# Designing a minibinder against a putative pre-16S rRNA nuclease

The binder covers two neighboring patches on a putative pre-16S rRNA nuclease from Bacteroidota: a largely hydrophobic loop and strand, and a helical surface that mixes nonpolar and polar side chains. All structures and changes in binding described here are predictions, not measurements.

Target sequence: MSRILAIDYGKKRTGLAVTDPFGMIAFGLKTVKTSELMIFLNSYLYKERVKTLIVGDPKKWKNQYFDLEKDIQTFIKNFRSIFEKIPVVRVDERFTSKIAKDSITYIKLKKKYRKNKALIDEISAVLILQDYLG

Starting minibinder, 71 residues: DRIEEAYARLEERLSEMPVEDAAAHLAVQIDTFKRKGSSPEVKRSLRRILRALEARGLDDSVVRFLERRLR

In silico complex, binder last:
């Protein structure tokens, strides 16, 4: 039994999502500072069996994503050098559910949680993972 | 069975976060349920989770929105 882990890699923050041990349901896991991402992954993968890492492929609508993609490729190289047996799969972030996005937007309109950037990052990772699961 | 265990773990995870954050995660699960087709077992599990969030004080307008999506 193995989990599947997904990340929404950002320049400053990275959202993480993970499945149950059977790989059936995606949950929000955490948002971390991207500078601390490898530290978190070392700890998590020591404790939990993960068979695949999913990394989102950010939209290429604007040139600013080219620099982010270079950072992502560097991260993947470093990750693979440490966790040689865990394949990395890229998922296109452009195909997220409108219904899920509308629901999240409606909930965020409640003022108490508009500023919760960590929630948004976690949910983005969940959507990436759920798209991979089908 | 594996479906029941998976949804028990989902419910456990959602109980560890603020109710509005849990509602956002539940919305994603409802969307997934609608896209993958209907299962009475999954629908019952999601409804149970929604009722738990309602009992924790989830805003009524959010409860009604999620209920509509789950139907």
């Amino acid at each position: 039994m193995s989990r599947i882990l997904a990340i929404d890699y950002g320049k400053k923050r990275t959202g993480l999502a993970v499945t149950d041990p059977f790989g059936m349901i995606a949950f929000g896991l955490k948002t971390v500072k991207t500078s601390e991402l490898m530290i978190f992954l070392n700890s998590y993968l020591y404790k939990e069996r993960v068979k695949t890492l999913i990394v989102g492929d950010p939209k290429k609508w604007k040139n600013q994503y080219f620099d982010l993609e270079k950072d992502i490729q560097t991260f993947i190289k470093n990750f693979r050098s440490i966790f040689e047996k865990i394949p990395v799969v890229r998922v296109d972030e452009r195909f997220t559910s409108k219904i899920a996005k509308d629901s999240i937007t409606y909930i965020k309109l409640k003022k108490k949680y508009r500023k919760n950037k960590a929630l948004i990052d976690e949910i983005s990772a969940v959507l990436i993972l759920q798209d991979y699961l089908g | 069975d594996r479906i029941e265990e998976a949804y028990a773990r989902l419910e456990e995870r959602l109980s560890e976060m603020p109710v509005e954050d849990a509602a956002a995660h539940l919305a994603v699960q409802i969307d997934t349920f609608k896209r993958k087709g209907s299962s009475p077992e999954v629908k019952r599990s999601l409804r149970r989770i929604l009722r738990a969030l309602e009992a924790r004080g989830l805003d009524d307008s959010v409860v009604r929105f999620l209920e509509r999506r789950l139907r």

Binder helix 1 lies along the loop and strand from target P21 to L29. Helix 2 crosses target I123, V126 and Q130, while helix 4 meets target Y106 and I107. Each trial modifies the baseline, the best design so far. Residues belong to the binder unless identified as the target's.

1. For R13V with D59W, the predicted outcome is a large loss of affinity. In the baseline, R13 rests on target F27 and hydrogen-bonds to the backbone of target G28 and L29, while loop residue D59 grazes target K110. A valine side chain cannot form those bonds, and tryptophan adds bulk, but the variant has no reliable pose and neither swap can be blamed alone. Both are discarded.

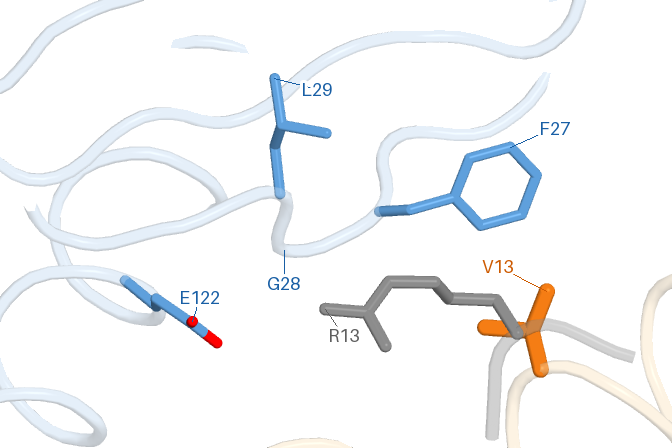
R13V is overlaid on the earlier pose, with the old side chain gray, the new one orange, and target F27, G28, L29 and E122 blue. These views use one predicted model apiece and draw its polar contacts as dashes; the text counts only contacts that most of the models share.

2. The computed binding call for R13E with Q29V is a loss. Both original side chains hydrogen-bond to the target strand's backbone, Q29 reaching from helix 2 to target A26. Losing these bonds, or placing an acid near target E122, may be costly, although the new pose is too uncertain to tell. The baseline stands.

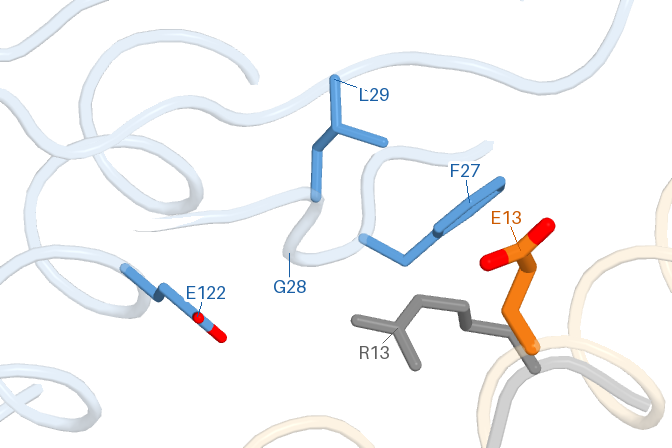
R13E is shown with target F27, G28, L29 and E122.

3. The swap A23I is made in helix 2, and predicted binding is essentially unchanged. Isoleucine packs against target I107, which alanine only brushes, but V62 loses its contact with that residue. One hydrophobic contact seems to replace another, and the swap is not kept.

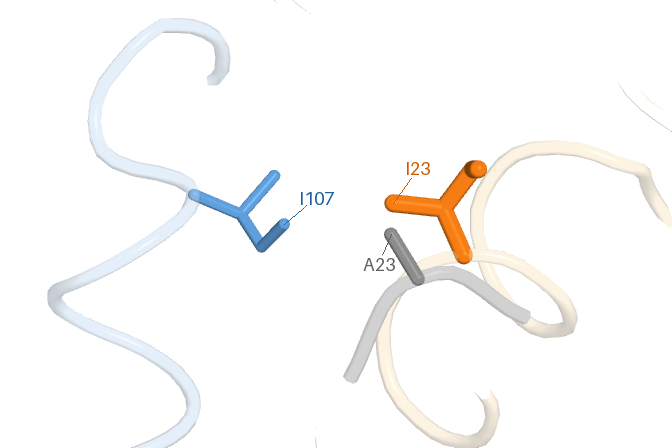
A23I is shown with target I107.

4. When introduced together, R13Q and D31E have little effect on modelled binding. Glutamine retains the contact with target F27 and the bond to target G28. In helix 2, D31 bonds to target S97 and touches target I99, whereas glutamate only skims target S103. Those D31 contacts appear dispensable. Neither swap is retained.

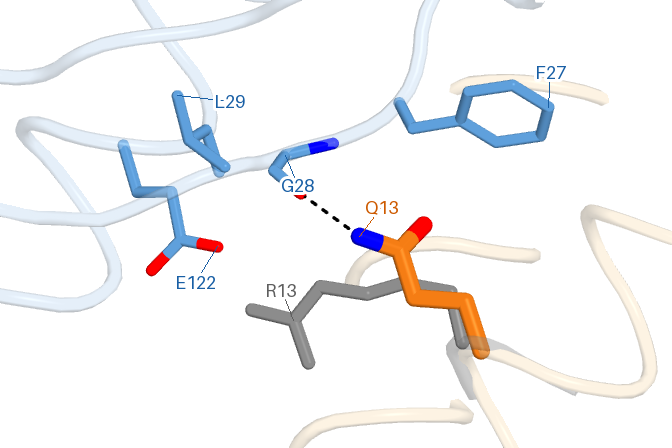
R13Q is shown beside target F27, G28, L29 and E122.

5. With D31M and K36G, the modelled complex seems about as tightly bound. Methionine leaves target S97 and I99 for target S103 and Y106, and glycine removes the bond from K36 to the backbone of target G134. New packing, including R2 on target M24 and L66 on target I107, may offset the losses. The baseline is unchanged.

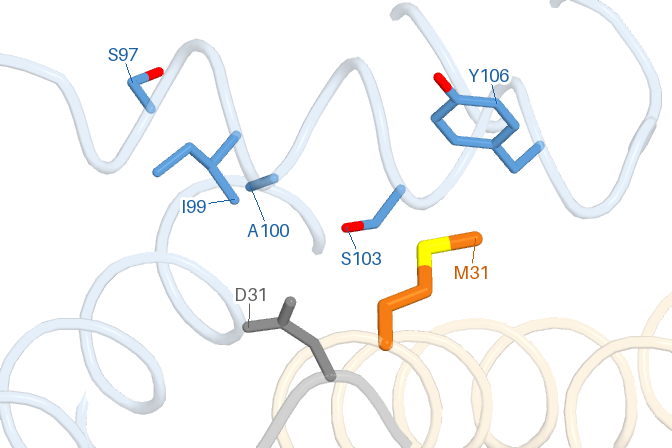
D31M is shown with target S97, I99, S103 and Y106.

6. Consider I3H with R13Q, which is predicted to make little difference. Histidine lies against target M24 as isoleucine does. Glutamine stays on target F27 without arginine's backbone bonds, suggesting that these bonds are not essential. Both swaps are set aside.

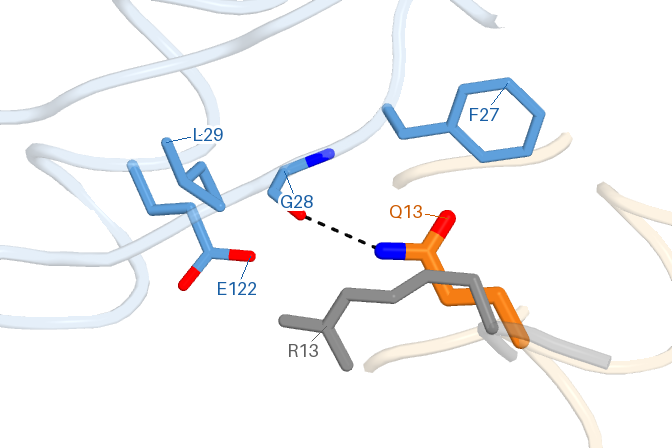
R13Q appears with target F27, G28, L29 and E122.

7. For V28W with R35L, both in helix 2, the expected outcome is a loss of affinity. V28 nestles among target I123, V126 and L127, while R35 scarcely reaches target Q130. Tryptophan may be too large for a site that fits valine, but the paired swap and the lack of a dependable pose leave this unproven. Neither is kept.

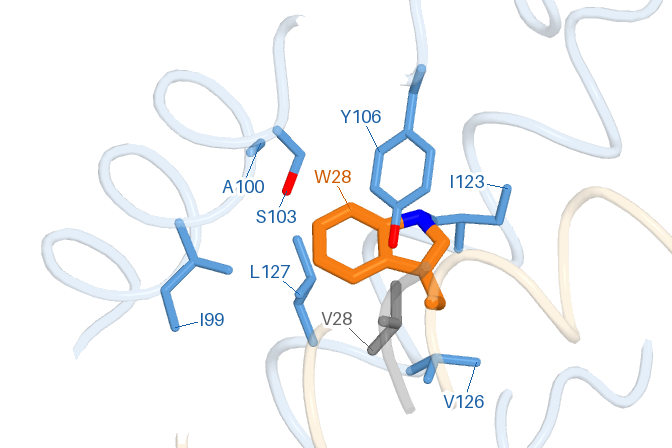
V28W is shown with target residues including I123, V126 and L127.

8. The computed call for R13W is no appreciable change. The indole lies against target F27 and G28 without the backbone bonds, so aromatic packing may substitute for them. Elsewhere, R69 gains a hydrogen bond to target S103, and E5 leaves target F22. The baseline keeps arginine.

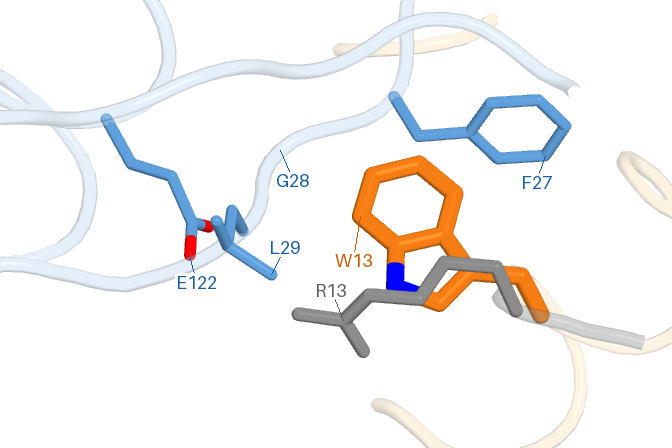
R13W is shown with target F27, G28, L29 and E122.

9. Helix 2 receives A23R and R35T, and predicted binding stays about level. Two marginal contacts give way to a hydrogen bond from R23 to target Y113 and packing of T35 on target I99. The binder shifts, bonding D31 to target S103 but parting V28 from target L127 and V62 from target I107. Gains and losses appear to cancel, and the pair is dropped.

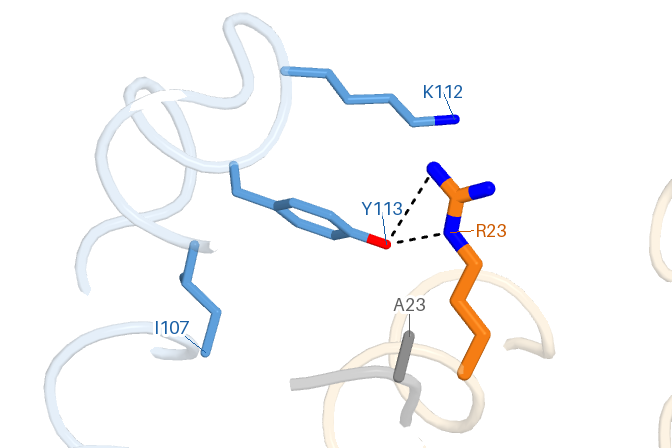
A23R is shown with target I107, K112 and Y113.

10. Introduced into the baseline, R13T and D59N have no clear effect on computed binding. Threonine still touches target F27, and asparagine makes no lasting contact. Since threonine resembles valine in shape, shortening residue 13 is unlikely by itself to explain trial 1. Neither swap carries forward.

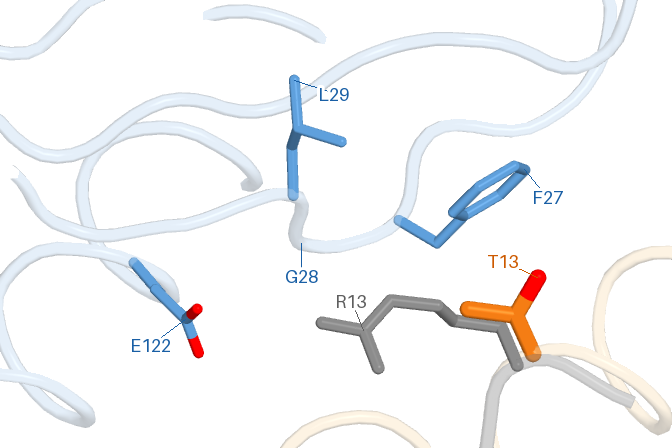
R13T is shown with target F27, G28, L29 and E122.

11. With R13Y and F65L, the predicted complex seems about as tight as before. Tyrosine covers target F27 and G28 and hydrogen-bonds to the target's G28 backbone and E122. In helix 4, leucine touches target I107 in place of target S103 and Y106. The swaps may each be neutral or may offset one another, and the baseline stands.

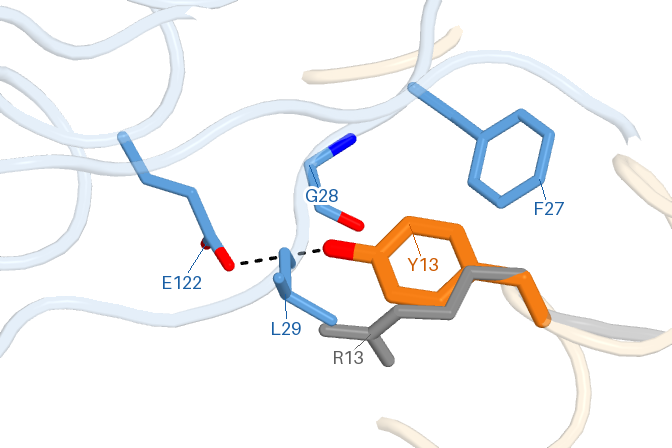
R13Y is shown with target F27, G28, L29 and E122.

12. Take R9Y, which is predicted to help binding greatly. In helix 1, R9 touches target P21 but holds its positive charge near target R3. Tyrosine packs against target D20, P21 and F27, and L66 also gains contact with target I107. Relief of charge repulsion and broader packing by the ring probably both contribute. This design becomes the baseline.

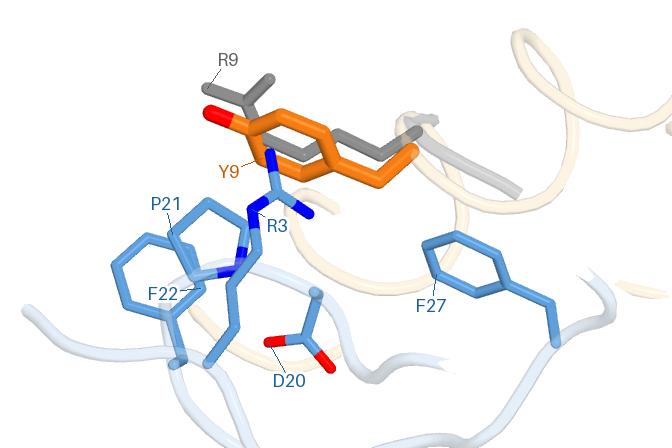
R9Y is shown with target R3, D20, P21, F22 and F27.

13. For E16R, the predicted outcome is a loss of affinity. Neither side chain at this helix 1 position touches the target consistently, so the contacts do not explain the cost of reversing the charge. The swap is discarded.

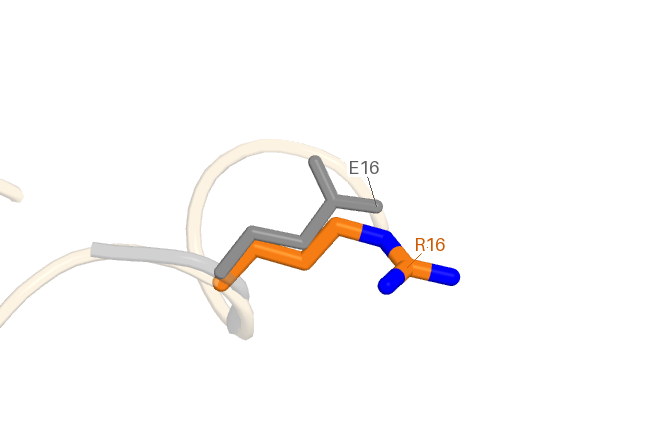
E16R is shown, with no target residue close enough to draw.

14. The computed call for A6L with Y7L is a large loss. L6 meets target D20, M24 and I25 as alanine does, but L7 loses tyrosine's contact with target I25. Elsewhere, E5, H25 and F65 lose contacts, and gains such as a salt bridge from D59 to target K110 do not compensate. Crowding at position 6 or lost packing at position 7 could be responsible. Both swaps are rejected.

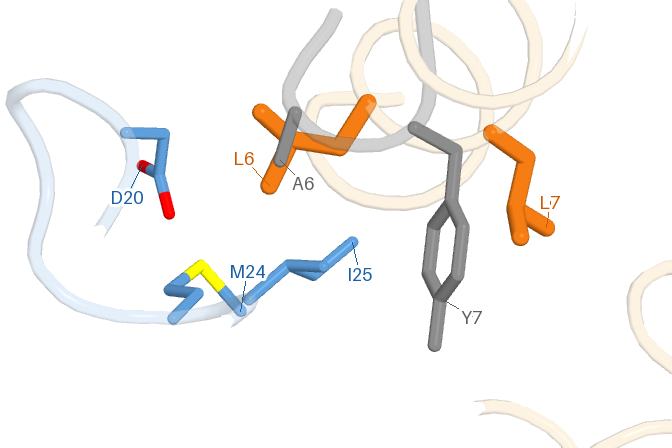
A6L and Y7L are shown with target D20, M24 and I25.

15. The swap E20V is made in helix 2, with little change in expected binding. Valine keeps the contact with target Y113 but not target L109. Small adjustments elsewhere appear to balance: for example, Y9 gains a hydrogen bond to target R3 as H25 loses one to target E122. The baseline keeps glutamate.

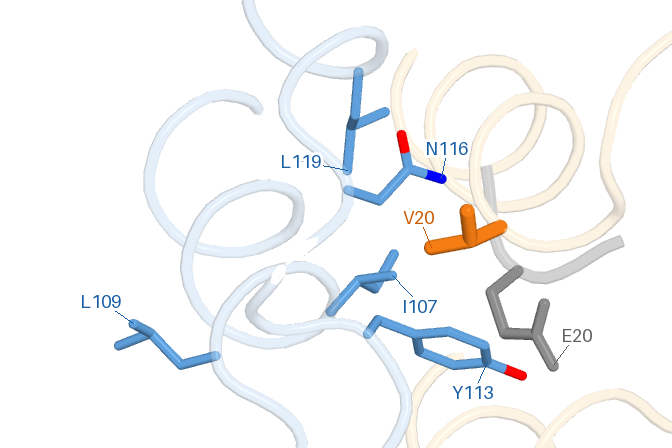
E20V is shown with target residues including L109 and Y113.

16. When introduced into helix 2, H25M and T32Y greatly improve predicted binding. Methionine gives up histidine's bond to target E122 but extends its packing from target I123 to V126, as suits a flexible nonpolar chain. Tyrosine keeps threonine's contact with target Q130 and is long enough to hydrogen-bond to the backbone of target G134. Their contributions cannot be separated, and both join R9Y in the baseline.

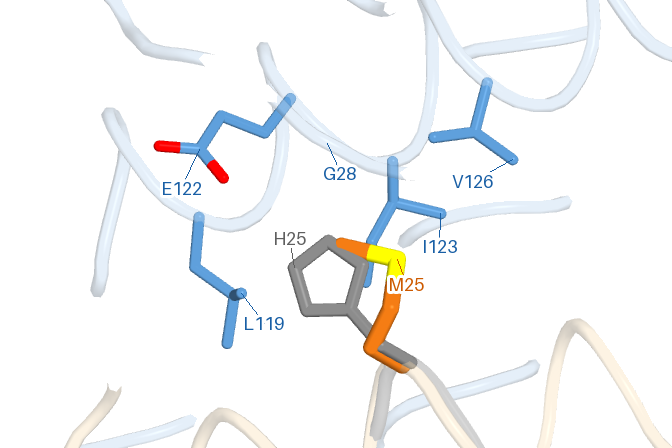
H25M is shown with target residues including E122, I123 and V126.

17. With L10F, the modelled complex seems about equally tight. The larger side chain in helix 1 touches target I25 as well as target F27, but F65 loses contact with target I107, perhaps cancelling any benefit. Leucine stays.

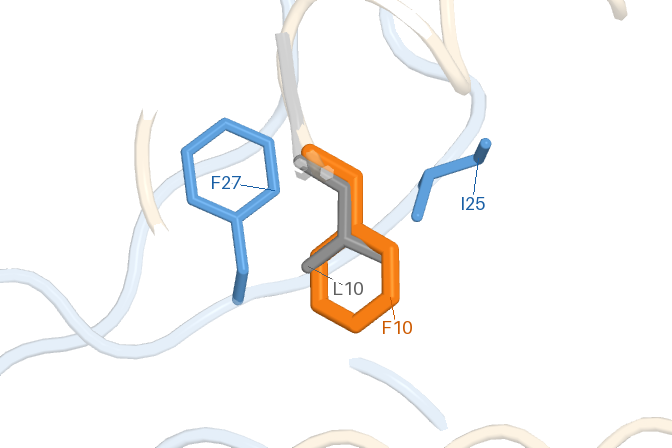
L10F is shown with target I25 and F27.

18. Consider E16R with V42N, which leaves predicted binding about the same. Neither position 16 nor position 42, in helix 3, has a persistent target contact before or after. The contrast with trial 13 is unexplained, since both the baseline and the accompanying swap differ. The pair is not adopted.

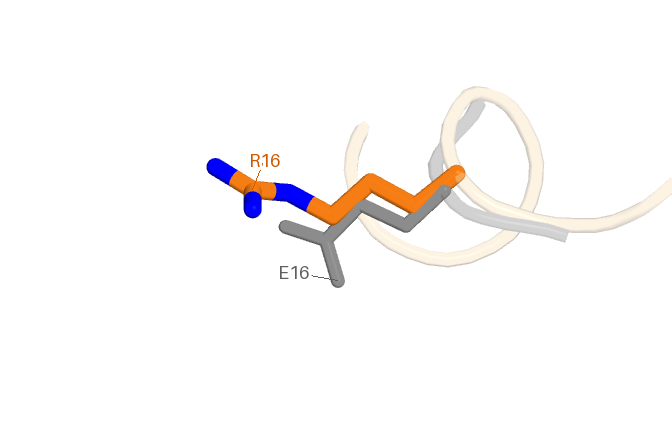
E16R appears with no target residue near enough to include.

The best design is that of trial 16. It carries R9Y, H25M and T32Y and is predicted to bind far better than the start, with a confidently modelled interface.

Final sequence: DRIEEAYAYLEERLSEMPVEDAAAMLAVQIDYFKRKGSSPEVKRSLRRILRALEARGLDDSVVRFLERRLR

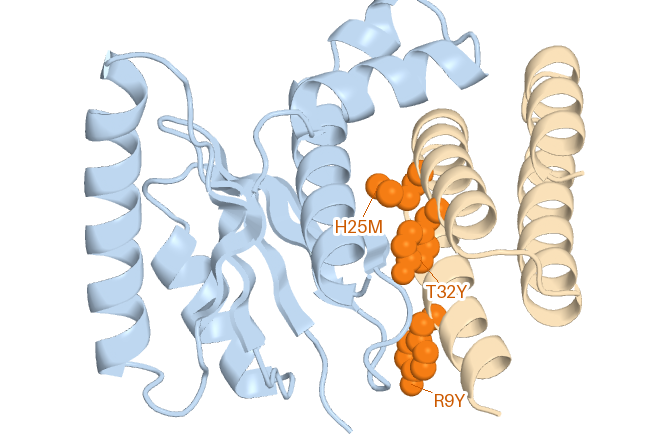
The final complex shows the target in pale blue, the binder in pale orange, and side chains that differ from the start as orange spheres.

Along the target's loop and strand, the predictions favor a neutral aromatic side chain at binder position 9, where tyrosine covers target D20, P21 and F27 without bringing a positive charge near target R3. They also favor keeping the small A6 and aromatic Y7 together against target I25. Position 13 accepts several side chains that maintain contact with target F27, though none clearly surpasses arginine.

On the helical surface, the predictions favor nonpolar M25 against target I123 and V126, paired with Y32 reaching target Q130 and G134. The compact V28 and hydrogen-bonding Q29 are worth retaining, while positions 20, 23 and 31 appear tolerant. The combinations to avoid are A6L with Y7L, V28W with R35L, R13V with D59W, and R13E with Q29V, and E16R offers no predicted benefit. An added contact often displaces another, so each swap is best judged across the whole interface.